Designing a minibinder against an arginine phosphatase

The target is the low molecular weight protein arginine phosphatase of Syntrophoarchaeum, or one domain of it: MSGKMIVFVCYGNMCRSPMAEGILRSRVDGDIRVLSAGIGAVDGGAHPYAIKAMEELGIDITDHRRRPLERWMVEEASYIFALDEYVYDVLASEFNLSSRLHTLKGFAYGVDEPLGVFDPYGEGLDAFRACRDEIAELIEKAIERGLLDQAVQAHSMQKQH

The starting minibinder is: QSRYPFLRNPLFYPFYADAMNRARKENLSEEEFRRLLEELKREYGMGSEEEQEFLMKVFRIFQRWKRFQ

The two are predicted to dock like this:
Amino acid sequence: MSGKMIVFVCYGNMCRSPMAEGILRSRVDGDIRVLSAGIGAVDGGAHPYAIKAMEELGIDITDHRRRPLERWMVEEASYIFALDEYVYDVLASEFNLSSRLHTLKGFAYGVDEPLGVFDPYGEGLDAFRACRDEIAELIEKAIERGLLDQAVQAHSMQKQH
Amino acid sequence: QSRYPFLRNPLFYPFYADAMNRARKENLSEEEFRRLLEELKREYGMGSEEEQEFLMKVFRIFQRWKRFQ
């Protein structure tokens, strides 16, 4: 009886990873834990433009608080999704993650090479909307590739006549 | 070198983000990106050996990204 834990990691935990967390959390039930963190996070919440862009999808991230990626998250996660190549390289160099570490975009496209989502920080609201839309599309592709597949599904296959 | 502690330097991430965002917006070629890195290197005042290793890392990230365009 262990659930999956999925962690999105960007640099600041202010723009991309809070949006990814909110989007995936809106698509799953309580058996899957969804978190986000940053490798350079400081105090604060999600960026105001991230909050507004997510509210347009009906997803409330106003309670988000930036937090650093901690070792326990790395140790417990089933998947760690870096939002860009820089973050991917930091995590790969600091931890022995092997097959659990991906970029979100690389995982979604089914490629081993790390691929990034651009950082909208310092840009206008439309850049945040574009970033949100890309992340939503990547999460949909990741789900189609089996991100949410679980052992529960395997157990239920034995009930057929 | 299996570890890159310099990637934790908070001054390096803005350089990386700026370079990659420009590369994506303008669909830069490898040669155009090399020129961009030289321009940004001057703007940021980079010259140390650690900073050169960082620049090579950014270039490698661009090459990976470009391969999948």

The target site mixes aromatic residues (Tyr11, Tyr86, Phe118) with many acidic ones (Asp84, Glu85, Asp89, Glu94, Glu113, Asp119, Glu123). All structures and binding outcomes here are predicted, not measured. Each step mutates the incumbent, the best binder so far, and residues belong to the binder unless marked as the target's.

1. This step changes asparagine 21 to glutamine, glutamate 53 to alanine and lysine 57 to arginine. Asn21 touches target Phe118 and Asp119, Glu53 has no lasting partner, and Lys57 pairs with target Asp89. Which is predicted to bind more tightly, variant or starting design? The variant, which becomes the incumbent. Gln21 hydrogen-bonds to the target backbone at Asp119 and Tyr121, while Arg57 keeps the salt bridge. Longer reach may help, as may shedding negative charge near an acidic site.

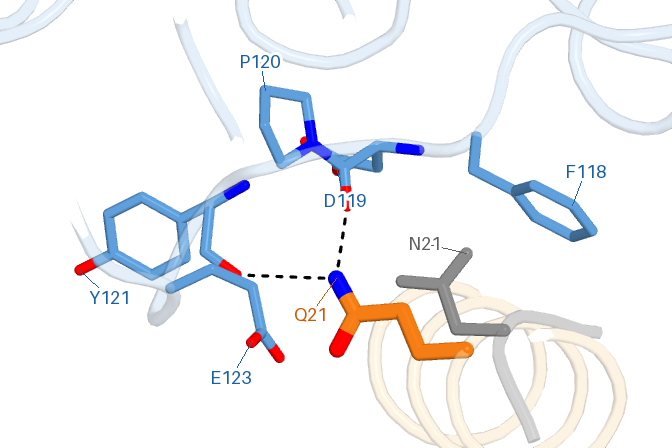
Asparagine 21 to glutamine, old side chain gray and new orange, with target Phe118, Asp119, Tyr121 and Glu123 in blue. Only one of the repeated predictions is pictured each time, with dashes for its possible hydrogen bonds; the text follows the consensus of the predictions, so the two can differ.

2. Arginine 8, glutamine 21, arginine 24 and arginine 64 all go to tyrosine. Their target partners include Glu94, Asp119, Phe118 and Pro114, respectively. Keep or toss? Toss; predicted binding worsens greatly, and no reliable pose emerges. Trading three positive charges for bulky rings probably suits this acidic surface poorly.

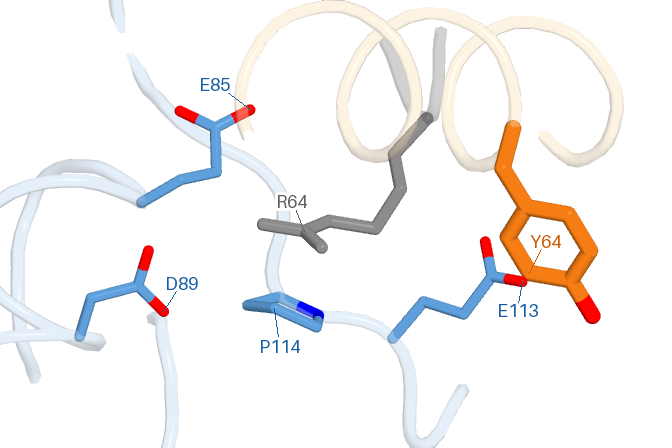
Arginine 64 to tyrosine, with target Glu85, Asp89, Glu113 and Pro114.

3. Arginine 8 goes to alanine and lysine 25 to threonine. Arg8, in the opening loop, pairs with target Glu94, and Lys25, in helix 1, with target Glu123. Should the variant bind less or more avidly than the incumbent? Less avidly, by prediction. Both salt bridges vanish, the binder shifts, and Leu7 leaves target Tyr86 and Asp89. The charge pairs may hold the binder in register.

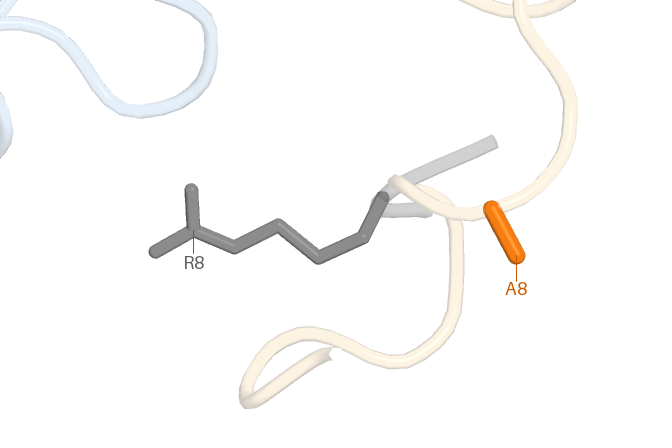
Arginine 8 to alanine in the binder.

4. The mutations are tyrosine 16 to methionine, arginine 24 to aspartate and phenylalanine 54 to isoleucine. Tyr16 contacts target Asp84, Glu85 and Tyr86, Arg24 rests on target Phe118, and Phe54 grazes target Tyr86. How does predicted affinity compare? It falls far short of the incumbent's, with no trustworthy placement. Lost rings and a reversed charge are both plausible causes.

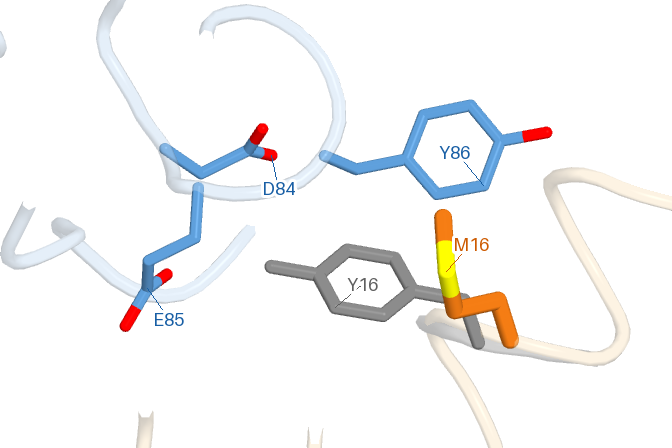
Tyrosine 16 to methionine, with target Asp84, Glu85 and Tyr86.

5. Phenylalanine 12 goes to leucine, tyrosine 13 to tryptophan and phenylalanine 68 to alanine. Phe12 brushes target Tyr86, Tyr13 hydrogen-bonds to target Arg16 and Asp119, and Phe68 covers target Val111 and Leu115. Would this swap improve the binder? No, it is a large predicted setback. Trp13 packs against target Tyr11 and Tyr86 but makes neither hydrogen bond, and Ala68 scarcely reaches the target. Either loss could matter.

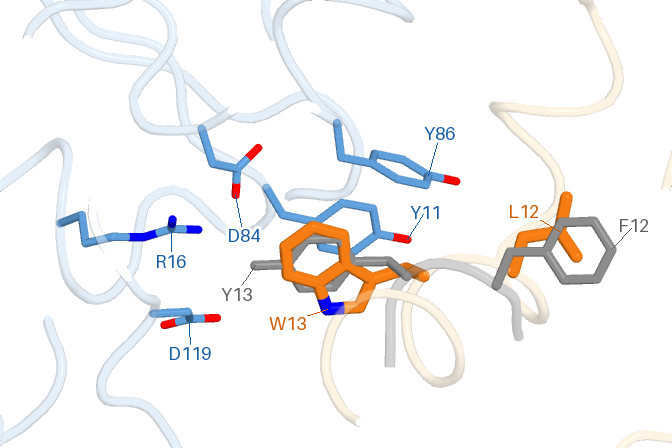
Tyrosine 13 to tryptophan and phenylalanine 12 to leucine, with target Tyr11, Arg16, Tyr86 and Asp119.

6. This step changes serine 2 to phenylalanine, tyrosine 13 to leucine and arginine 24 to isoleucine. Ser2 skims target Ser93, Tyr13 lies against target Tyr11 and Tyr86, and Arg24 against target Phe118. Does binding get worse or better? Much worse, the prediction says, and the pose is uncertain. Leucine lacks tyrosine's ring and hydroxyl, which may explain part of the decline.

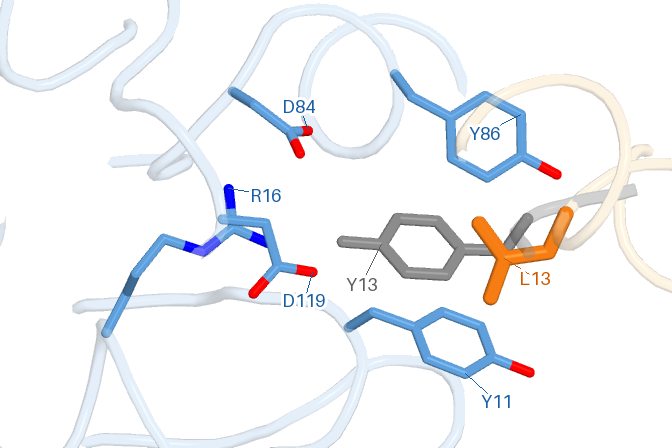
Tyrosine 13 to leucine, with target Tyr11, Arg16, Tyr86 and Asp119.

7. Tyrosine 16 goes to valine, glutamine 21 to proline, arginine 24 to lysine and arginine 64 to glycine. The originals touch target Tyr86, Asp119, Phe118 and Pro114, respectively. Which should bind more tightly, variant or incumbent? The incumbent, by a wide predicted margin. The variant cannot be placed confidently, perhaps because proline and glycine destabilize helices 1 and 3.

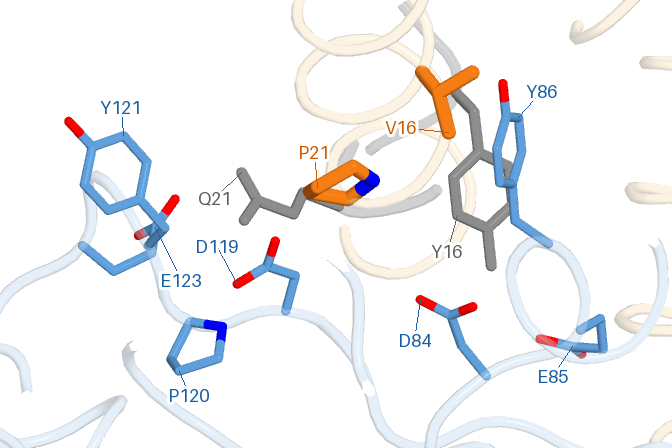
Glutamine 21 to proline and tyrosine 16 to valine, with target Glu85, Tyr86, Asp119 and Tyr121.

8. The mutations are arginine 8 to isoleucine, arginine 24 to methionine and phenylalanine 68 to leucine. Arg8 engages target Ile39, Val90 and Glu94, Arg24 meets target Phe118, and Phe68 meets target Val111 and Leu115. Keep or toss? Toss; computed binding worsens sharply. Met24 and Leu68 retain some packing, but Ile8 holds nothing steadily, and the binder shifts, taking Leu7 off target Tyr86. The resemblance to step 3 suggests that losing Arg8 contributes.

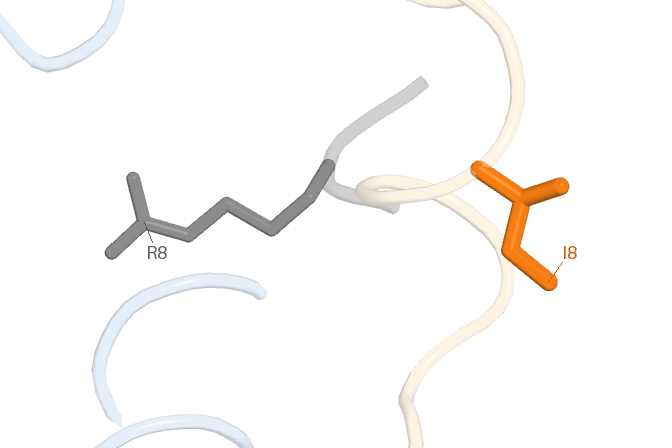
Arginine 8 to isoleucine in the binder.

9. Tyrosine 4 and arginine 8 go to lysine, asparagine 9 to serine and tryptophan 65 to aspartate. Tyr4 and Asn9 graze target Ser93 and Tyr86, respectively, Arg8 pairs with target Glu94, and Trp65 leans on target Phe118. Should this bind less or more avidly? Less avidly, as modelled, although Asp65 pairs with target Lys105. Lys8 preserves the salt bridge but loses the hydrogen bond to the target's Ile39 backbone and the packing on its Val90. Charge alone may not replace arginine's broad guanidinium group.

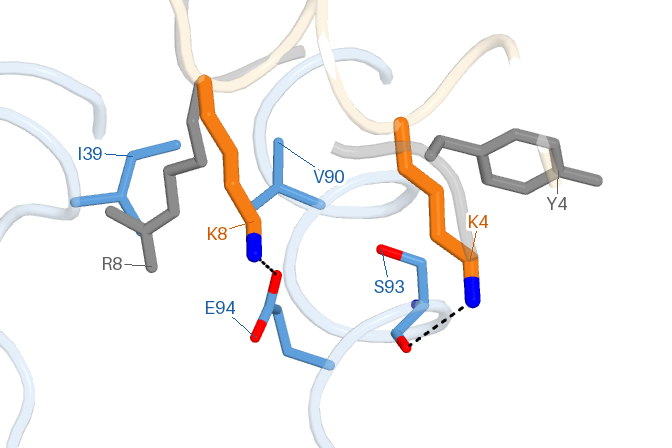
Arginine 8 and tyrosine 4 to lysine, with target Ile39, Val90, Ser93 and Glu94.

10. This step changes serine 2 to asparagine, tyrosine 13 to valine and lysine 25 to histidine. Ser2 brushes target Ser93, Tyr13 bonds to target Arg16 and Asp119, and Lys25 pairs with target Glu123. How does expected affinity compare? It falls well below the incumbent's, and no dependable pose appears. Valine cannot supply those hydrogen bonds, and mostly neutral histidine is probably a poor stand-in for lysine.

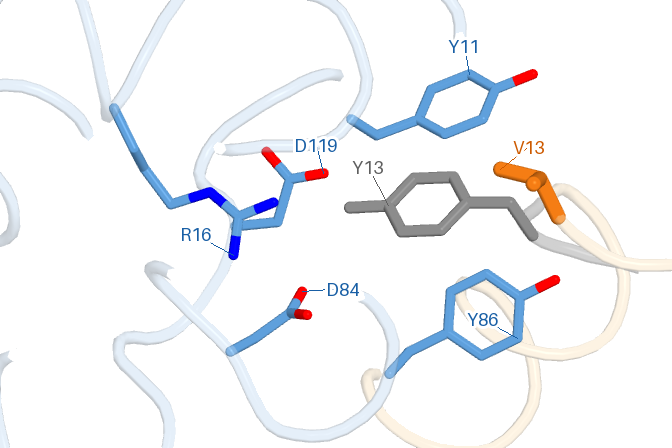
Tyrosine 13 to valine, with target Tyr11, Arg16, Tyr86 and Asp119.

11. Alanine 23 goes to glycine, phenylalanines 54 and 68 to tyrosine, and tryptophan 65 to arginine. Ala23 has no stable contact, Phe54 grazes target Tyr86, Trp65 meets target Phe118, and Phe68 covers target Val111 and Leu115. Would this swap improve the binder? Yes, it is a predicted improvement and becomes the incumbent. Tyr54 hydrogen-bonds to target Asp89 and Arg65 pairs with target Glu113, though Arg67 loses that partner and Tyr68 makes no lasting contact. Helix 3 seems better matched to the acids it faces, but no single mutation can be credited.

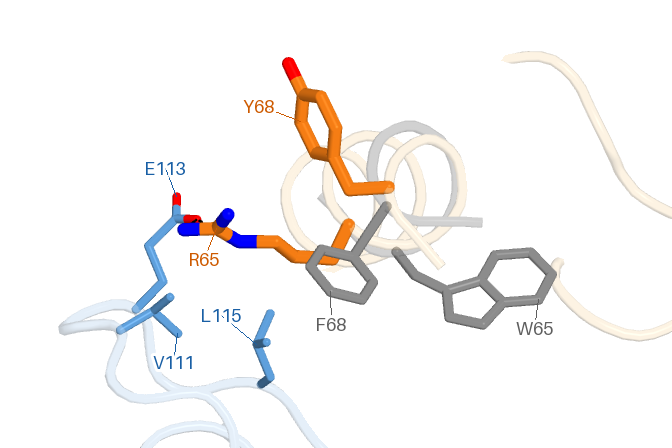
Phenylalanine 68 to tyrosine and tryptophan 65 to arginine, with target Val111, Glu113 and Leu115.

12. The mutations are tyrosine 4 to glutamine, tyrosine 13 to asparagine and glutamine 21 to glutamate. Tyr4 now rests on target Asp89, Tyr13 bonds to target Arg16 and Asp119, and Gln21 touches target Phe118, Tyr121 and Glu123. Does binding get worse or better? Far worse, by prediction, with the pose unresolved. Asparagine is probably too short to replace tyrosine, and target Glu123 may repel Glu21.

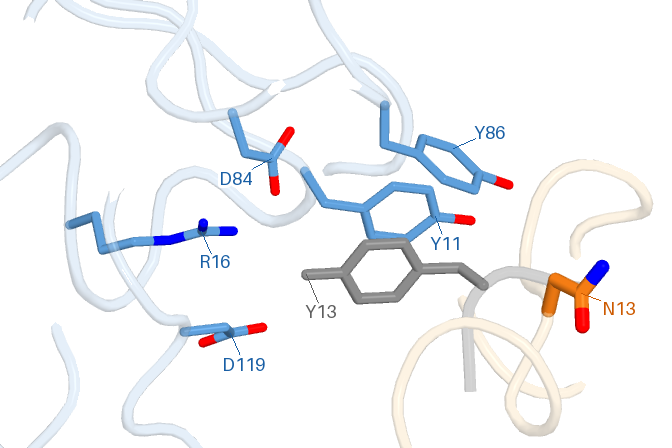
Tyrosine 13 to asparagine, with target Tyr11, Arg16, Tyr86 and Asp119.

13. Phenylalanine 12 goes to tyrosine and tyrosine 16 to threonine. Both original rings press against target Tyr86. Which is expected to bind more tightly, variant or incumbent? The incumbent, by far. Both replacements still touch that tyrosine, while Arg65 loses its salt bridge to target Glu113 and its packing on target Leu115. The local contacts do not explain so large a drop.

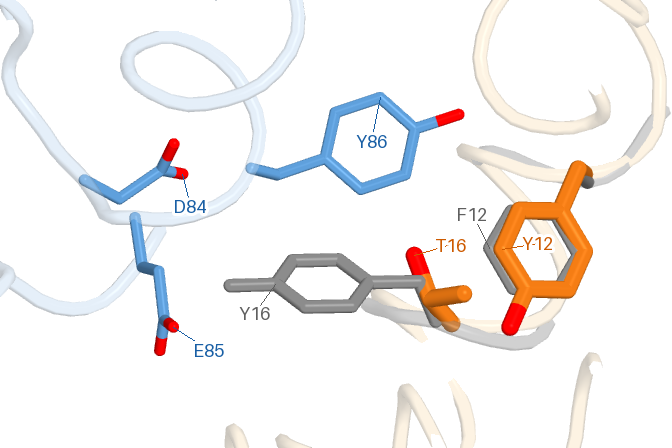
Tyrosine 16 to threonine and phenylalanine 12 to tyrosine, with target Asp84, Glu85 and Tyr86.

14. In the opening loop, tyrosine 4 and phenylalanine 6 go to leucine, and leucine 7 to valine. Tyr4 meets target Asp89, Phe6 skims target Tyr86, and Leu7 nestles against target Tyr86, Asp89 and Val90. Keep or toss? Toss; modelled binding is much weaker. The new leucines keep similar contacts, but Val7 loses target Asp89 and a backbone hydrogen bond to target Tyr86. Shorter, beta-branched valine may seat the loop less well.

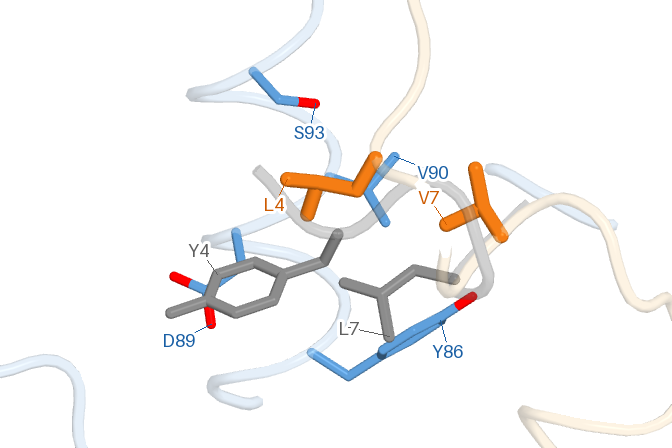
Leucine 7 to valine and tyrosine 4 to leucine, with target Tyr86, Asp89, Val90 and Ser93.

15. This step changes phenylalanine 6 to valine, arginine 8 to methionine and arginine 57 to tryptophan. Phe6 brushes target Tyr86, Arg8 pairs with target Glu94, and Arg57 with target Glu85 and Asp89. Should the variant bind less or more avidly? Far less avidly, as computed. Met8 and Trp57 only graze the target, and Val6 has no steady partner. The missing salt bridges are a likely cause.

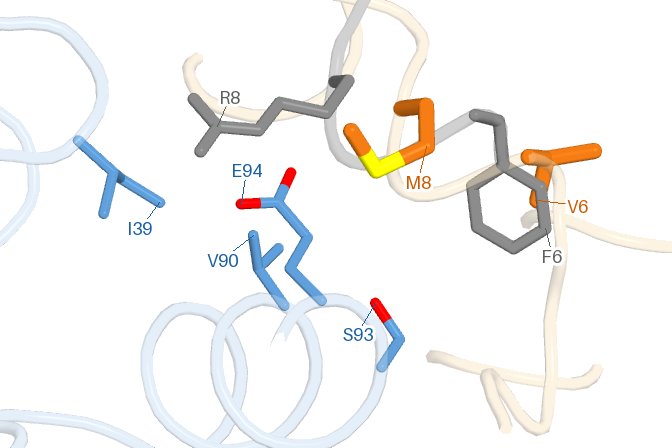
Arginine 8 to methionine and phenylalanine 6 to valine, with target Ile39, Val90, Ser93 and Glu94.

16. Glutamine 21 goes to arginine and arginine 65 to asparagine. Gln21 touches target Phe118, Tyr121 and Glu123, while Arg65 engages target Glu113 and Leu115. How does the variant compare in predicted affinity? It outperforms the incumbent and replaces it. Arg21 keeps the packing and trades a hydrogen bond for a salt bridge with target Glu123, while Asn65 hydrogen-bonds to target Glu113. The positive charge may be more useful at position 21, though neither mutation is tested alone.

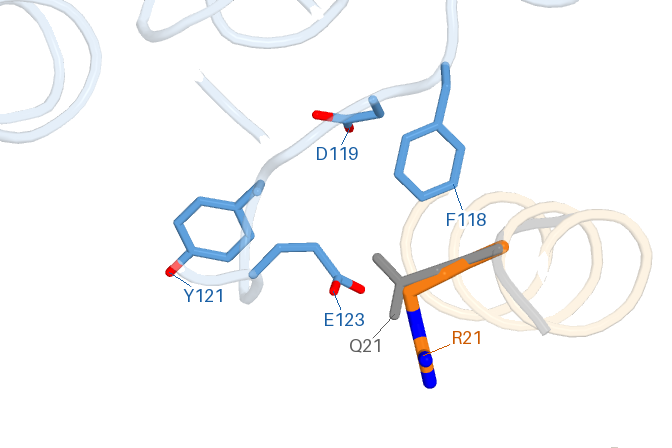
Glutamine 21 to arginine, with target Phe118, Asp119, Tyr121 and Glu123.

17. Tyrosines 13 and 16 go to phenylalanine, and tyrosine 54 to leucine. Tyr13 hydrogen-bonds to target Arg16 and Asp119, Tyr16 lies on target Tyr86, and Tyr54 bonds to target Asp89. Would this swap improve the binder? No, it is a major predicted setback, leaving no convincing pose. All three hydroxyls disappear, suggesting that nonpolar bulk alone is not enough.

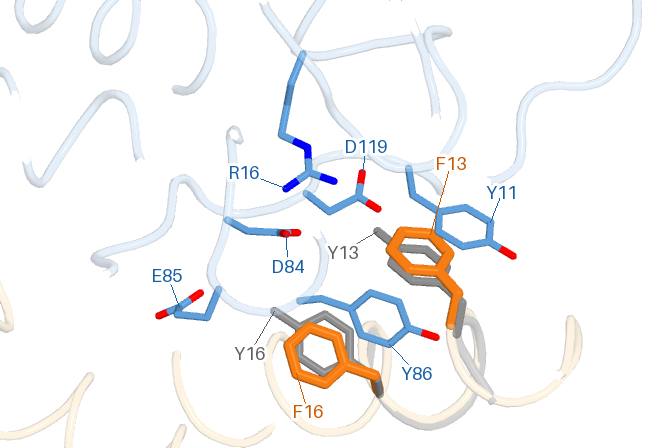
Tyrosines 13 and 16 to phenylalanine, with target Tyr11, Arg16, Tyr86 and Asp119.

The best design comes from step 16 and is predicted to bind far better than the start: QSRYPFLRNPLFYPFYADAMRRGRKENLSEEEFRRLLEELKREYGMGSEEEQAYLMRVFRIFQRNKRYQ

It carries Arg21, Gly23, Ala53, Tyr54, Arg57, Asn65 and Tyr68, accumulated in steps 1, 11 and 16.

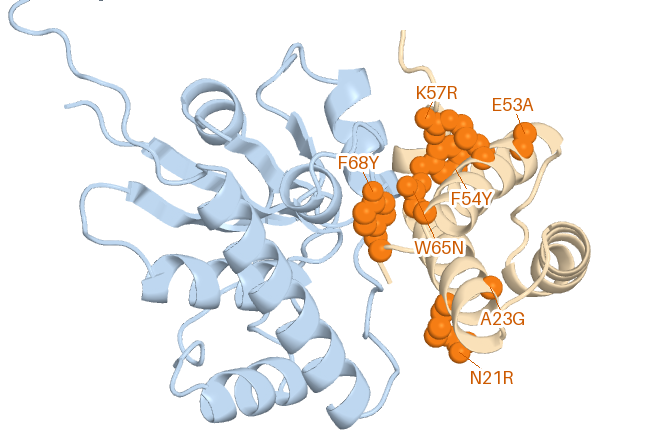
The final complex, target pale blue and binder pale orange, with side chains that differ from the start as orange spheres.

Because the mutations come in groups, each position's preference is an inference. At the core, the predictions favor tyrosine at 13, its ring against target Tyr11 and Tyr86 and its hydroxyl suited to target Arg16 and Asp119. Leucine at 7 and the rings of Phe12 and Tyr16 complete the packing around target Tyr86. Farther out, Arg24 lies on target Phe118, and in the final design Tyr68 rests on target Tyr109, Val111 and Leu115.

Facing the target's acids, the predictions favor positive charges and hydrogen-bond donors: Arg8 for target Glu94, Arg21 and Lys25 for target Glu123, Tyr54 and Arg57 for target Asp89, and Arg64 and Asn65 for target Glu113. They disfavor replacing Tyr13 or Arg8, even with close relatives, shrinking Leu7 or Tyr16, and putting proline or acidic residues on the binding face of helix 1.